The surface this nanobody covers is a mostly hydrophobic patch where a helix lies alongside a beta strand, edged by loops and charged side chains. It belongs to a tRNA (guanine-N(7)-)-methyltransferase from Verrucomicrobiota.

Target sequence: MDNAARTADYLSRRDSRLSALKTFLADSVPAKALSQLTFEIGCGHGHYLTAYAAAHPDAFCIGIDLLKDRIIRAGRKRDRAKLTNLLFLEAEAREFLDALPSLAALADIFILFSDPWPKRRHHKNRILQSDFLSALAAKTRPGARLCFRTDYAPYFSAAQATVASHSDWKVDASDSWPFELETVFQSRAASYQSLVARRASHLAT

Starting nanobody: QLQLVESGGGLVQAGGSMRLSCAASRNIIGYSMGWHRQAPGKQRELVAKIILGYTDYADSVKGRFTISRDNTKNTVYLQMNSLKVEDTAVYYCAAISYLTFERYWGQGTQVTVSS

Predicted starting complex, target first:
């Protein structure tokens, strides 16, 4: 099997999808919402973000997930609820950030029950890492919230330490979780932990 | 495969009104819809778009043009009022799928505004 040919084919398909996503966001996100987008990474079947969007009709909400089947089901949930302020998109988180128009800015950001990658050799696949936090901060309004919740305590501890040491994000013990809704995944967890951090007023160089 | 067919174009005097329609071959709920135009010798430009409950307009048409959609009829409209000679162009209906990000175009309808 030719690894170079498989790599070239993968990069071509990824580049085409990224270009289509860039075009979609530029052409389809409302201008008045562009500077204050509510964002969920790993939205699954859309339970949380659909409820959030229903409770916040003035927010424009975008949920992303890697799995097309989840996005199809989330979109049906939006359509049954007749919501007009919510999109669900099949996208990888870093590719989504790269595809945002230059004038776009994220407001509240939710990461709920993302894959904890429990094996040590896979920890590099966890979403909450320093380089990702920097990329996210660059696209996020000052003072906006990063809201992280997981039922896997070792991941929470790692994420808490990474966020606490990051110059672009500030944890304030007085911040509370902005919108409570028990998701299907959350209802099955024995326990969970929550972290809220705010984007620093200015970014490190 | 989504197909889009525009209608309603033609000749109109400056200051007049015209309504364009775009009939889709199937359900448009899962699509961002818009109108673009292309004048002779110029690039195609966005005129108006509608996604979910939001509408946006090019600065040159704000206050004069209104985009709307009727999902039960799979149809998108562009109401054009206070028409100017510079509004003369071929007008294209466009759709972008929320799922695949594929873009679809109609064949276009000519709008000519005479002074």
């Amino acid at each position: 099997m030719d690894n170079a040919a498989r790599t070239a084919d993968y990069l071509s398909r990824r580049d085409s999808r990224l270009s289509a996503l860039k075009t979609f966001l530029a052409d389809s996100v409302p201008a008045k919402a562009l500077s204050q987008l509510t964002f969920e990474i790993g939205c699954g079947h859309g339970h949380y973000l659909t409820a959030y969007a229903a409770a916040h009709p003035d927010a424009f909400c975008i949920g992303i997930d890697l799995l097309k089947d989840r996005i199809i089901r989330a979109g049906r949930k939006r359509d049954r609820a007749k919501l007009t302020n919510l999109l669900f998109l099949e996208a990888e988180a870093r590719e989504f950030l790269d595809a945002l128009p230059s004038l776009a800015a994220l407001a509240d950001i939710f990461i709920l029950f993302s894959d904890p990658w429990p094996k040590r050799r896979h920890h590099k696949n966890r979403i909450l890492q320093s380089d990702f936090l920097s990329a996210l901060a660059a696209k996020t309004r000052p003072g906006a919230r990063l809201c992280f919740r997981t039922d896997y305590a070792p991941y929470f501890s790692a994420a808490q330490a990474t966020v606490a040491s990051h110059s672009d994000w500030k944890v304030d013990a007085s911040d509370s979780w902005p919108f409570e809704l028990e998701t299907v995944f959350q209802s099955r967890a024995a326990s969970y932990q929550s972290l809220v951090a705010r984007r620093a007023s200015h970014l490190a160089t | 495969q989504l197909q889009l067919v525009e209608s309603g174009g033609g000749l109109v005097q400056a200051g007049g009104s015209m309504r364009l329609s775009c009939a889709a071959s199937r359900n448009i709920i899962g699509y961002s819809m818009g109108w673009h135009r292309q004048a002779p010798g110029k690039q195609r430009e966005l005129v108006a778009k509608i996604i979910l409950g939001y509408t946006d307009y090019a600065d040159s048409v704000k206050g004069r043009f209104t985009i709307s959609r009727d999902n039960t009829k799979n149809t998108v409209y562009l109401q054009m009022n206070s028409l100017k000679v510079e509004d003369t162009a071929v007008y294209y209906c466009a759709a972008i799928s929320y799922l695949t990000f594929e873009r679809y175009w109609g064949q276009g309808t000519q709008v000519t505004v005479s002074s």

Every structure and outcome here is a model's prediction, not a lab measurement. Numbering runs sequentially along each chain and follows no antibody scheme.

The binder's CDR3 loop covers the target's F24 and its neighbors, CDR2 reaches from the target's L87 to the loops around P30 and T84, and CDR1 supplies a hydrogen bond. Each candidate is built from the best design so far, called the working design, and compared with it.

We begin with S32→H in CDR1, where the serine hydrogen-bonds to the target's S28. In the model, this renders the binder far less sticky. No reliable binding position emerges, possibly because the histidine ring needs more room than the site offers.

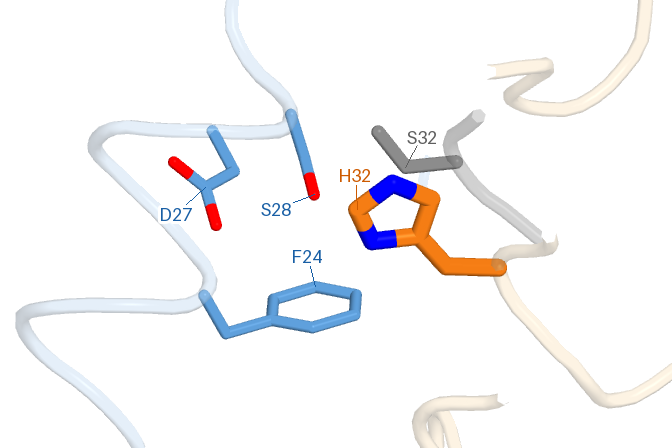
S32→H beside target F24, D27 and S28, with the old side chain in gray, the new one in orange and target residues in blue. Only one of the repeated predictions is pictured each time, with dashes for its possible hydrogen bonds; the text follows the consensus of the predictions, so the two can differ.

The next candidate pairs S97→V with R103→Y in CDR3. The serine only grazes the target's F24, while the arginine forms a salt bridge with its D27. Think of the pair as a large downgrade to predicted binding. The model cannot place the binder with confidence. Losing the charge pair is a plausible cause, though the valine may contribute.

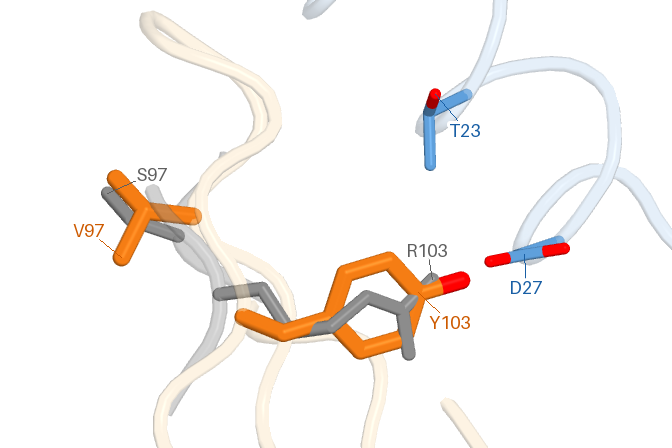
R103→Y and S97→V laid onto the earlier design's pose, with target T23 and D27.

Another pairing is G53→K with R103→K. The CDR2 glycine makes a backbone-to-backbone hydrogen bond with the target's T84, and the arginine pairs with target D27. For predicted binding, the combination is beneficial, and it becomes the working design. K103 keeps the salt bridge, while K53 rests against target T84 and hydrogen-bonds to the backbone of target P57. That added reach may help, but neither replacement can take the credit alone.

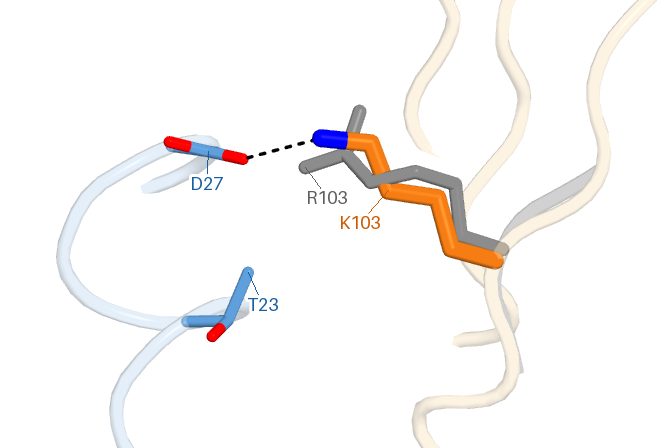
R103→K with target T23 and D27.

Y98→L changes a CDR3 tyrosine that lies against the target's F24, R78 and L87. It yields a binder expected to grip far less firmly than the working design. No dependable complex forms in the model, which suggests that a branched side chain cannot stand in for a broad, flat ring here.

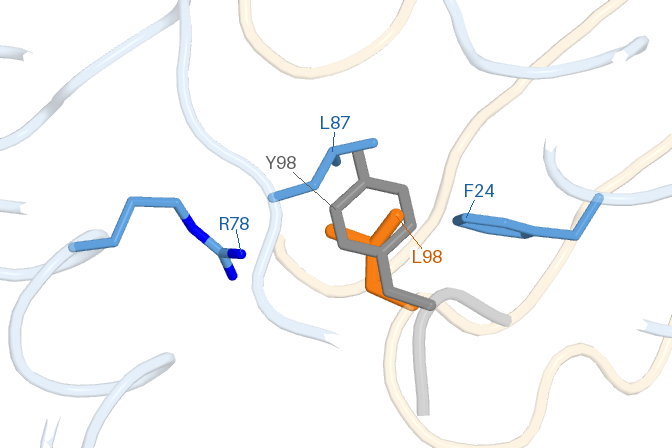
Y98→L with target F24, R78 and L87.

In CDR2, L52→V arrives with K53→R. The leucine lies along the target's T84, N85, L86 and L87, and the lysine touches its P57 and T84. Together they render the modelled binder much less sticky. Its placement becomes uncertain. Valine may be too short to follow the target's strand, although its effect cannot be separated from arginine's.

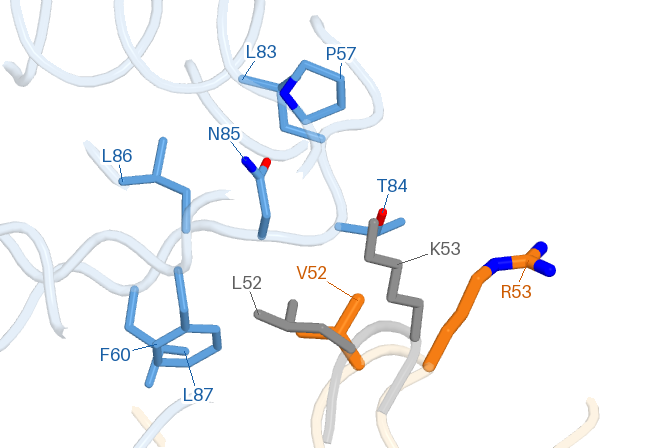
L52→V and K53→R laid onto the earlier design's pose, with target P57, F60 and L83 through L87.

L52→V is also tried with F101→N. The leucine covers the target's T84 through L87, while the CDR3 phenylalanine nestles among its A20, L21, F24 and L89. This counts as a steep downgrade to computed binding. The model finds no convincing arrangement, perhaps because both loops give up hydrophobic surface at once.

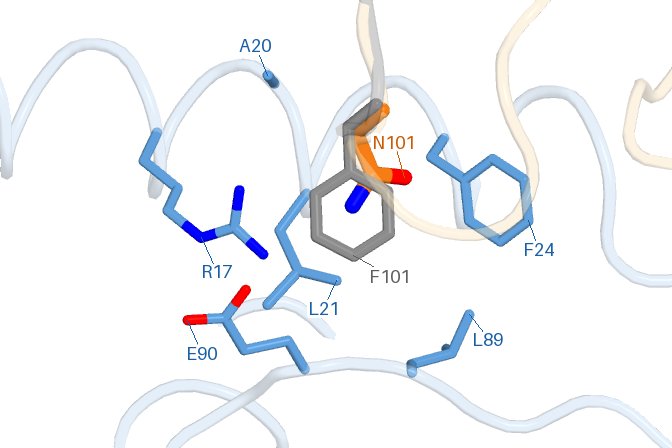
F101→N laid onto the earlier design's pose, with target R17, A20, L21, F24, L89 and E90.

K53→S replaces the lysine that leans on the target's T84 and bonds to its P57 backbone. For predicted binding, it is strongly detrimental. Serine touches target T84 and bonds to its backbone, but the P57 link is gone. Elsewhere, binder K49 loses a hydrogen bond to the target's V29 backbone, and binder D56 lets go of target A31. These wider losses may matter more than the local change.

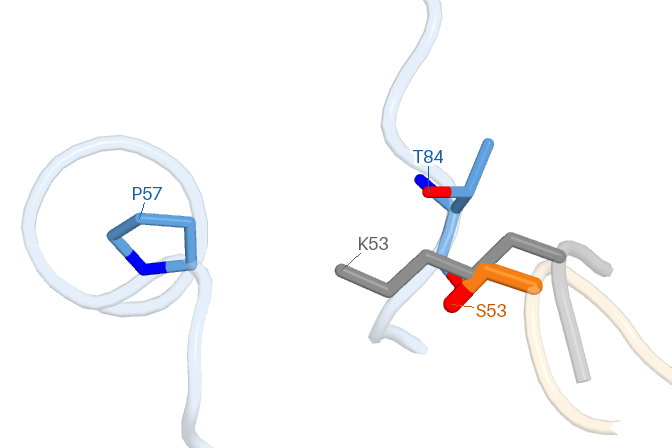
K53→S with target P57 and T84.

Y98→A and L99→Y alter neighbors in CDR3. The original tyrosine meets the target's F24, R78 and L87, and the leucine meets its K68 and I72. The resulting binder is predicted to hold far less firmly than the working design.

A98 retains only target F24, while Y99 lies against the target's I71, I72 and G75 and hydrogen-bonds to its R78. Binder I29 picks up target D79, but binder K49, Y54 and D56 lose links to the target's V29, K32 and A31, respectively. The new contacts apparently cannot make up for these losses and the missing ring at 98.

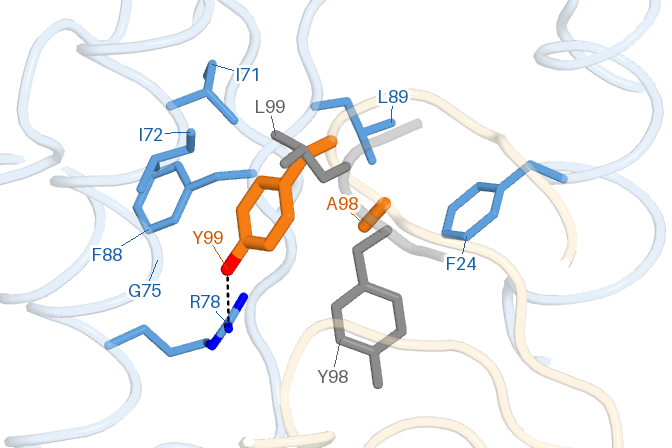
Y98→A and L99→Y with target F24, I71, I72, G75, R78, F88 and L89.

Next come I51→R and D56→L in CDR2. The isoleucine sits against the target's S28, P30 and L87, while the aspartate touches its P30 and A31 and bonds to the A31 backbone. In the prediction, the pair leaves the binder far less sticky. The nanobody adopts a different pose, with neither new residue in consistent contact. A long, charged arginine probably suits the isoleucine's largely nonpolar seat poorly, and a leucine side chain cannot hydrogen-bond.

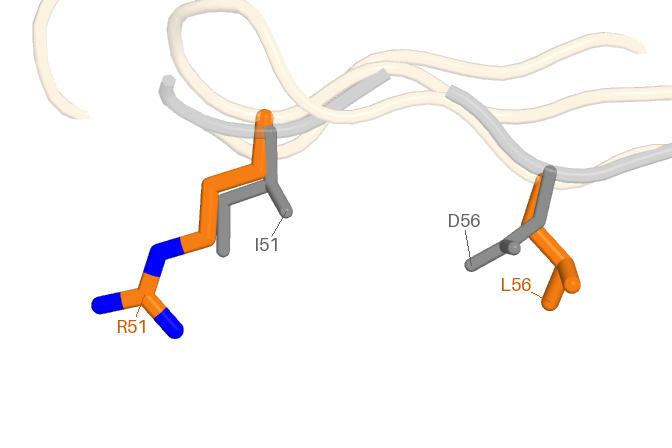
I51→R and D56→L with the old binder laid onto the new pose and no target residue close enough to draw.

K53→T comes with Y54→F in the same loop. The lysine reaches the target's P57 and T84, and the tyrosine lies among its P30, K32, F60 and N85. Think of the pair as a major downgrade to modelled binding. T53 keeps target T84 but loses the P57 bond, and F54 holds every neighbor except target N85. Either loss could contribute.

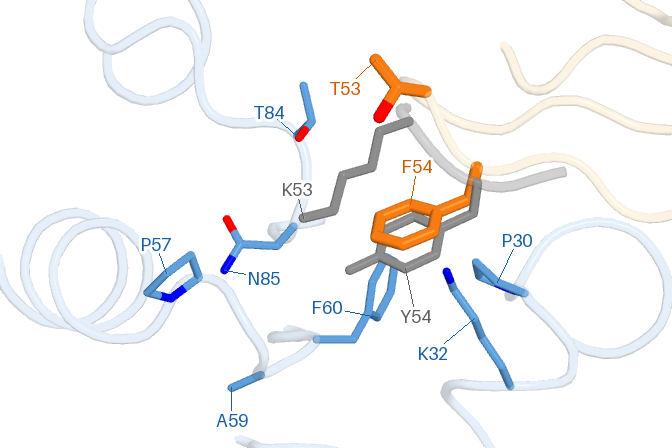
K53→T and Y54→F with target P30, K32, P57, A59, F60, T84 and N85.

I96→N changes a CDR3 isoleucine that rests on the target's F24 and D27. For computed binding, it is highly detrimental. Asparagine keeps only the F24 contact, and binder D56 slips off target P30. The likely problem is a polar amide where the target's aromatic ring favors a hydrocarbon neighbor.

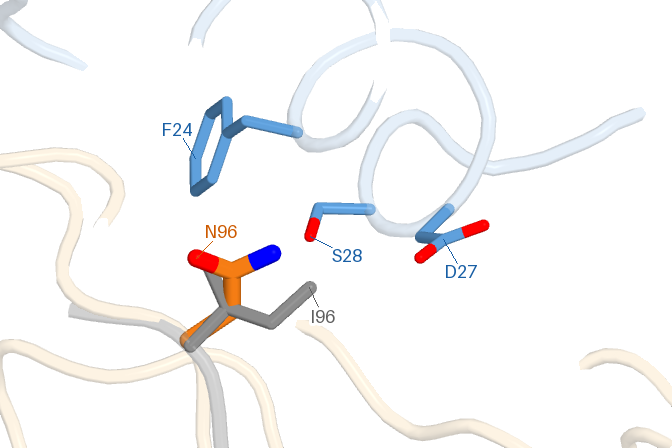
I96→N with target F24, D27 and S28.

Back in CDR1, S32→L replaces the serine bonded to the target's S28. It yields a binder predicted to grip much less firmly than the working design. The model settles on no clear placement. Leucine is larger and lacks a hydroxyl, so both crowding and the lost bond are plausible causes.

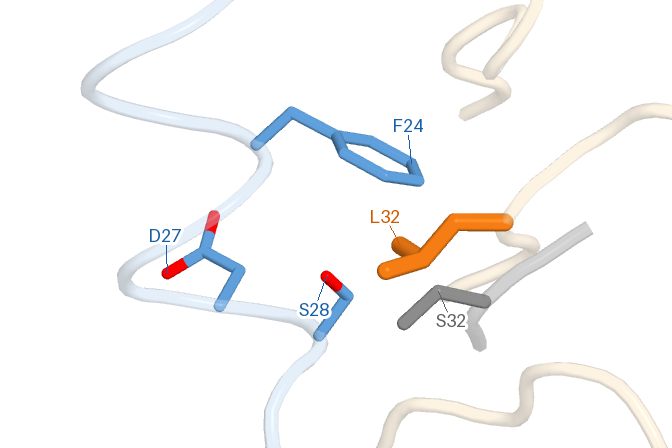
S32→L with target F24, D27 and S28.

I29→W and I96→V change two loops. The CDR1 isoleucine just brushes the target's D79, while the CDR3 one rests on its F24 and D27. The pair leaves the modelled binder about as sticky as before, and the working design stays unchanged.

W29 lies against target D79 and K82, and V96 keeps target F24. Binder I51 gains the target's F24 and V29, while binder S32, K49 and Y54 lose their links to its S28, V29 and K32, respectively. Gains and losses may cancel. Valine's nonpolar character could explain the contrast with asparagine, though the tryptophan may be compensating.

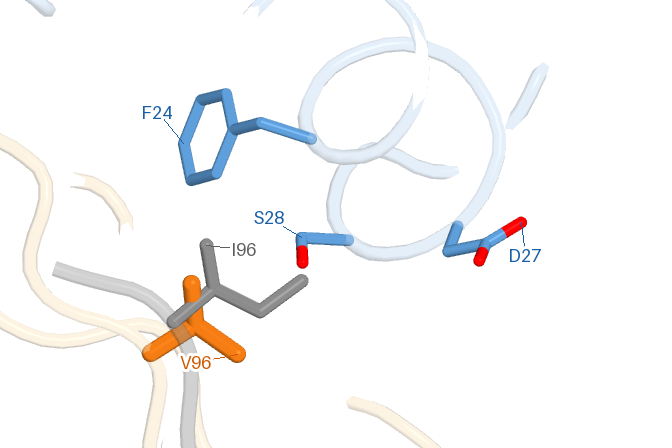
I96→V with target F24, D27 and S28.

S32→R puts a long, positive side chain in place of the serine that bonds to target S28. This is a severe downgrade to predicted binding, with no trustworthy complex. The target's acidic D27 is nearby, but size seems to outweigh any attraction.

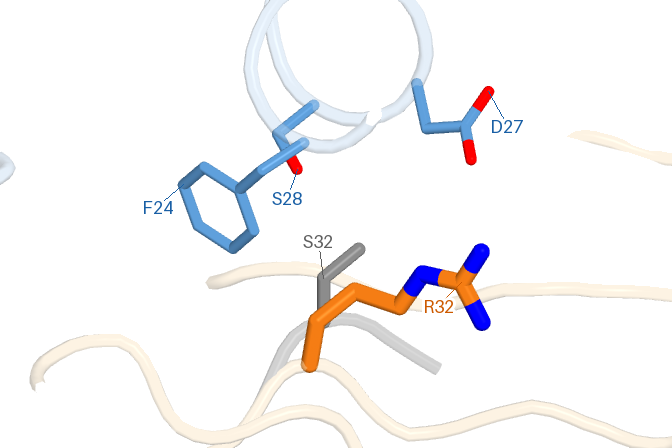
S32→R with target F24, D27 and S28.

Y98→F removes the hydroxyl from the ring lying against the target's F24, R78 and L87. For modelled binding, it is beneficial, and it joins K53 and K103 in the working design. Phenylalanine touches the same residues, so the contacts do not explain the gain. A fully nonpolar ring may simply suit this patch better.

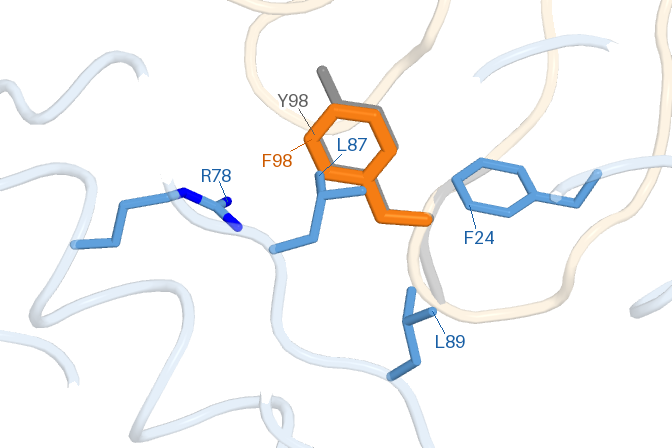
Y98→F with target F24, R78, L87 and L89.

K53→S returns, now alongside F98, again replacing the lysine that meets target P57 and T84. The binder is expected to grip about as firmly as the working design, which keeps its lysine. Serine touches and hydrogen-bonds to target T84, and binder L52 loses target N85. The earlier losses at binder K49 and D56 do not recur, suggesting that this replacement's effect depends on its context.

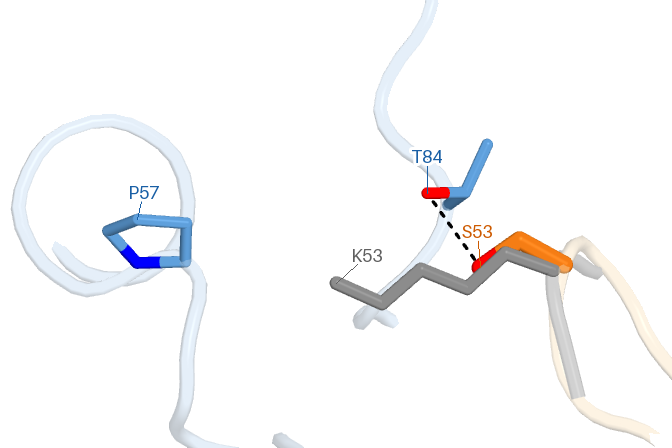
K53→S with target P57 and T84.

F101→W enlarges the CDR3 ring seated among the target's R17, A20, L21, F24 and L89. In the model, it renders the binder far less sticky. No reliable fit emerges, probably because the pocket is too snug for tryptophan's double ring.

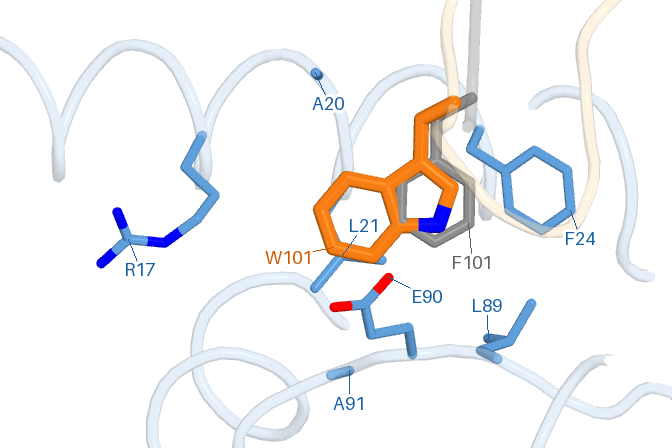
F101→W with target R17, A20, L21, F24, L89, E90 and A91.

S32→Y is paired with Y54→F. The serine bonds to the target's S28, and the tyrosine meets its P30, K32, F60 and N85. Think of this as a large downgrade to computed binding. The binder's position is left in doubt. Bulk at 32 would fit the earlier results there, but Y54→F is never tested alone and may share the blame.

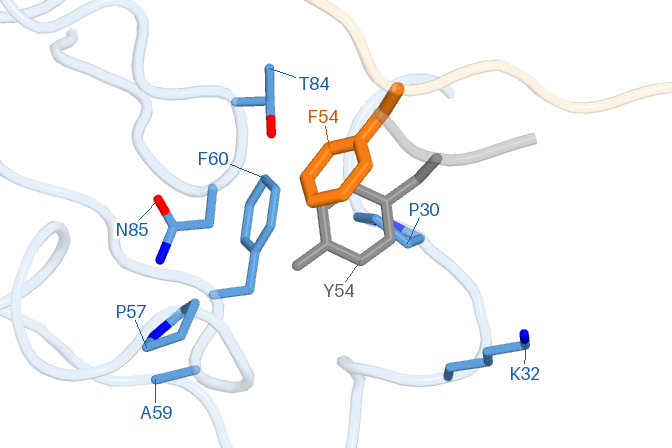
Y54→F with target P30, K32, P57, A59, F60, T84 and N85.

The best design overall carries G53→K, Y98→F and R103→K. It ranks far above the start in predicted binding, and the model is confident of its interface.

Final nanobody: QLQLVESGGGLVQAGGSMRLSCAASRNIIGYSMGWHRQAPGKQRELVAKIILKYTDYADSVKGRFTISRDNTKNTVYLQMNSLKVEDTAVYYCAAISFLTFEKYWGQGTQVTVSS

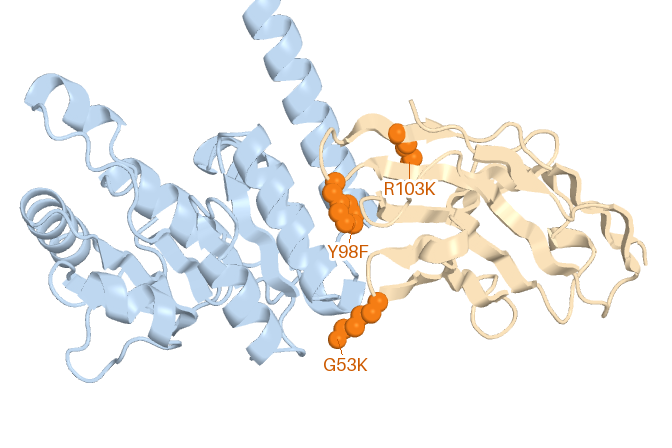
The final complex, with the target in pale blue, the binder in pale orange and the side chains that differ from the start as orange spheres.

For this target, the predictions favor a closely fitted hydrophobic center. In the binder's CDR3, that means phenylalanine at 98 and 101 and a nonpolar side chain at 96, all gathered around target F24. In CDR2, the best design keeps I51 and L52 against target L87, with Y54 beside target P30 and F60, though these positions are only changed in pairs.

Around that center, the predictions favor a small serine at binder position 32 and a positive charge at 103 facing target D27. Binder K49 and D56 supply hydrogen bonds to the target's backbone. So does K53, although serine does about as well there once F98 is present. The changes to avoid, on this evidence, are bulk at 32, a polar amide at 96, losing the ring at 98 and enlarging the ring at 101.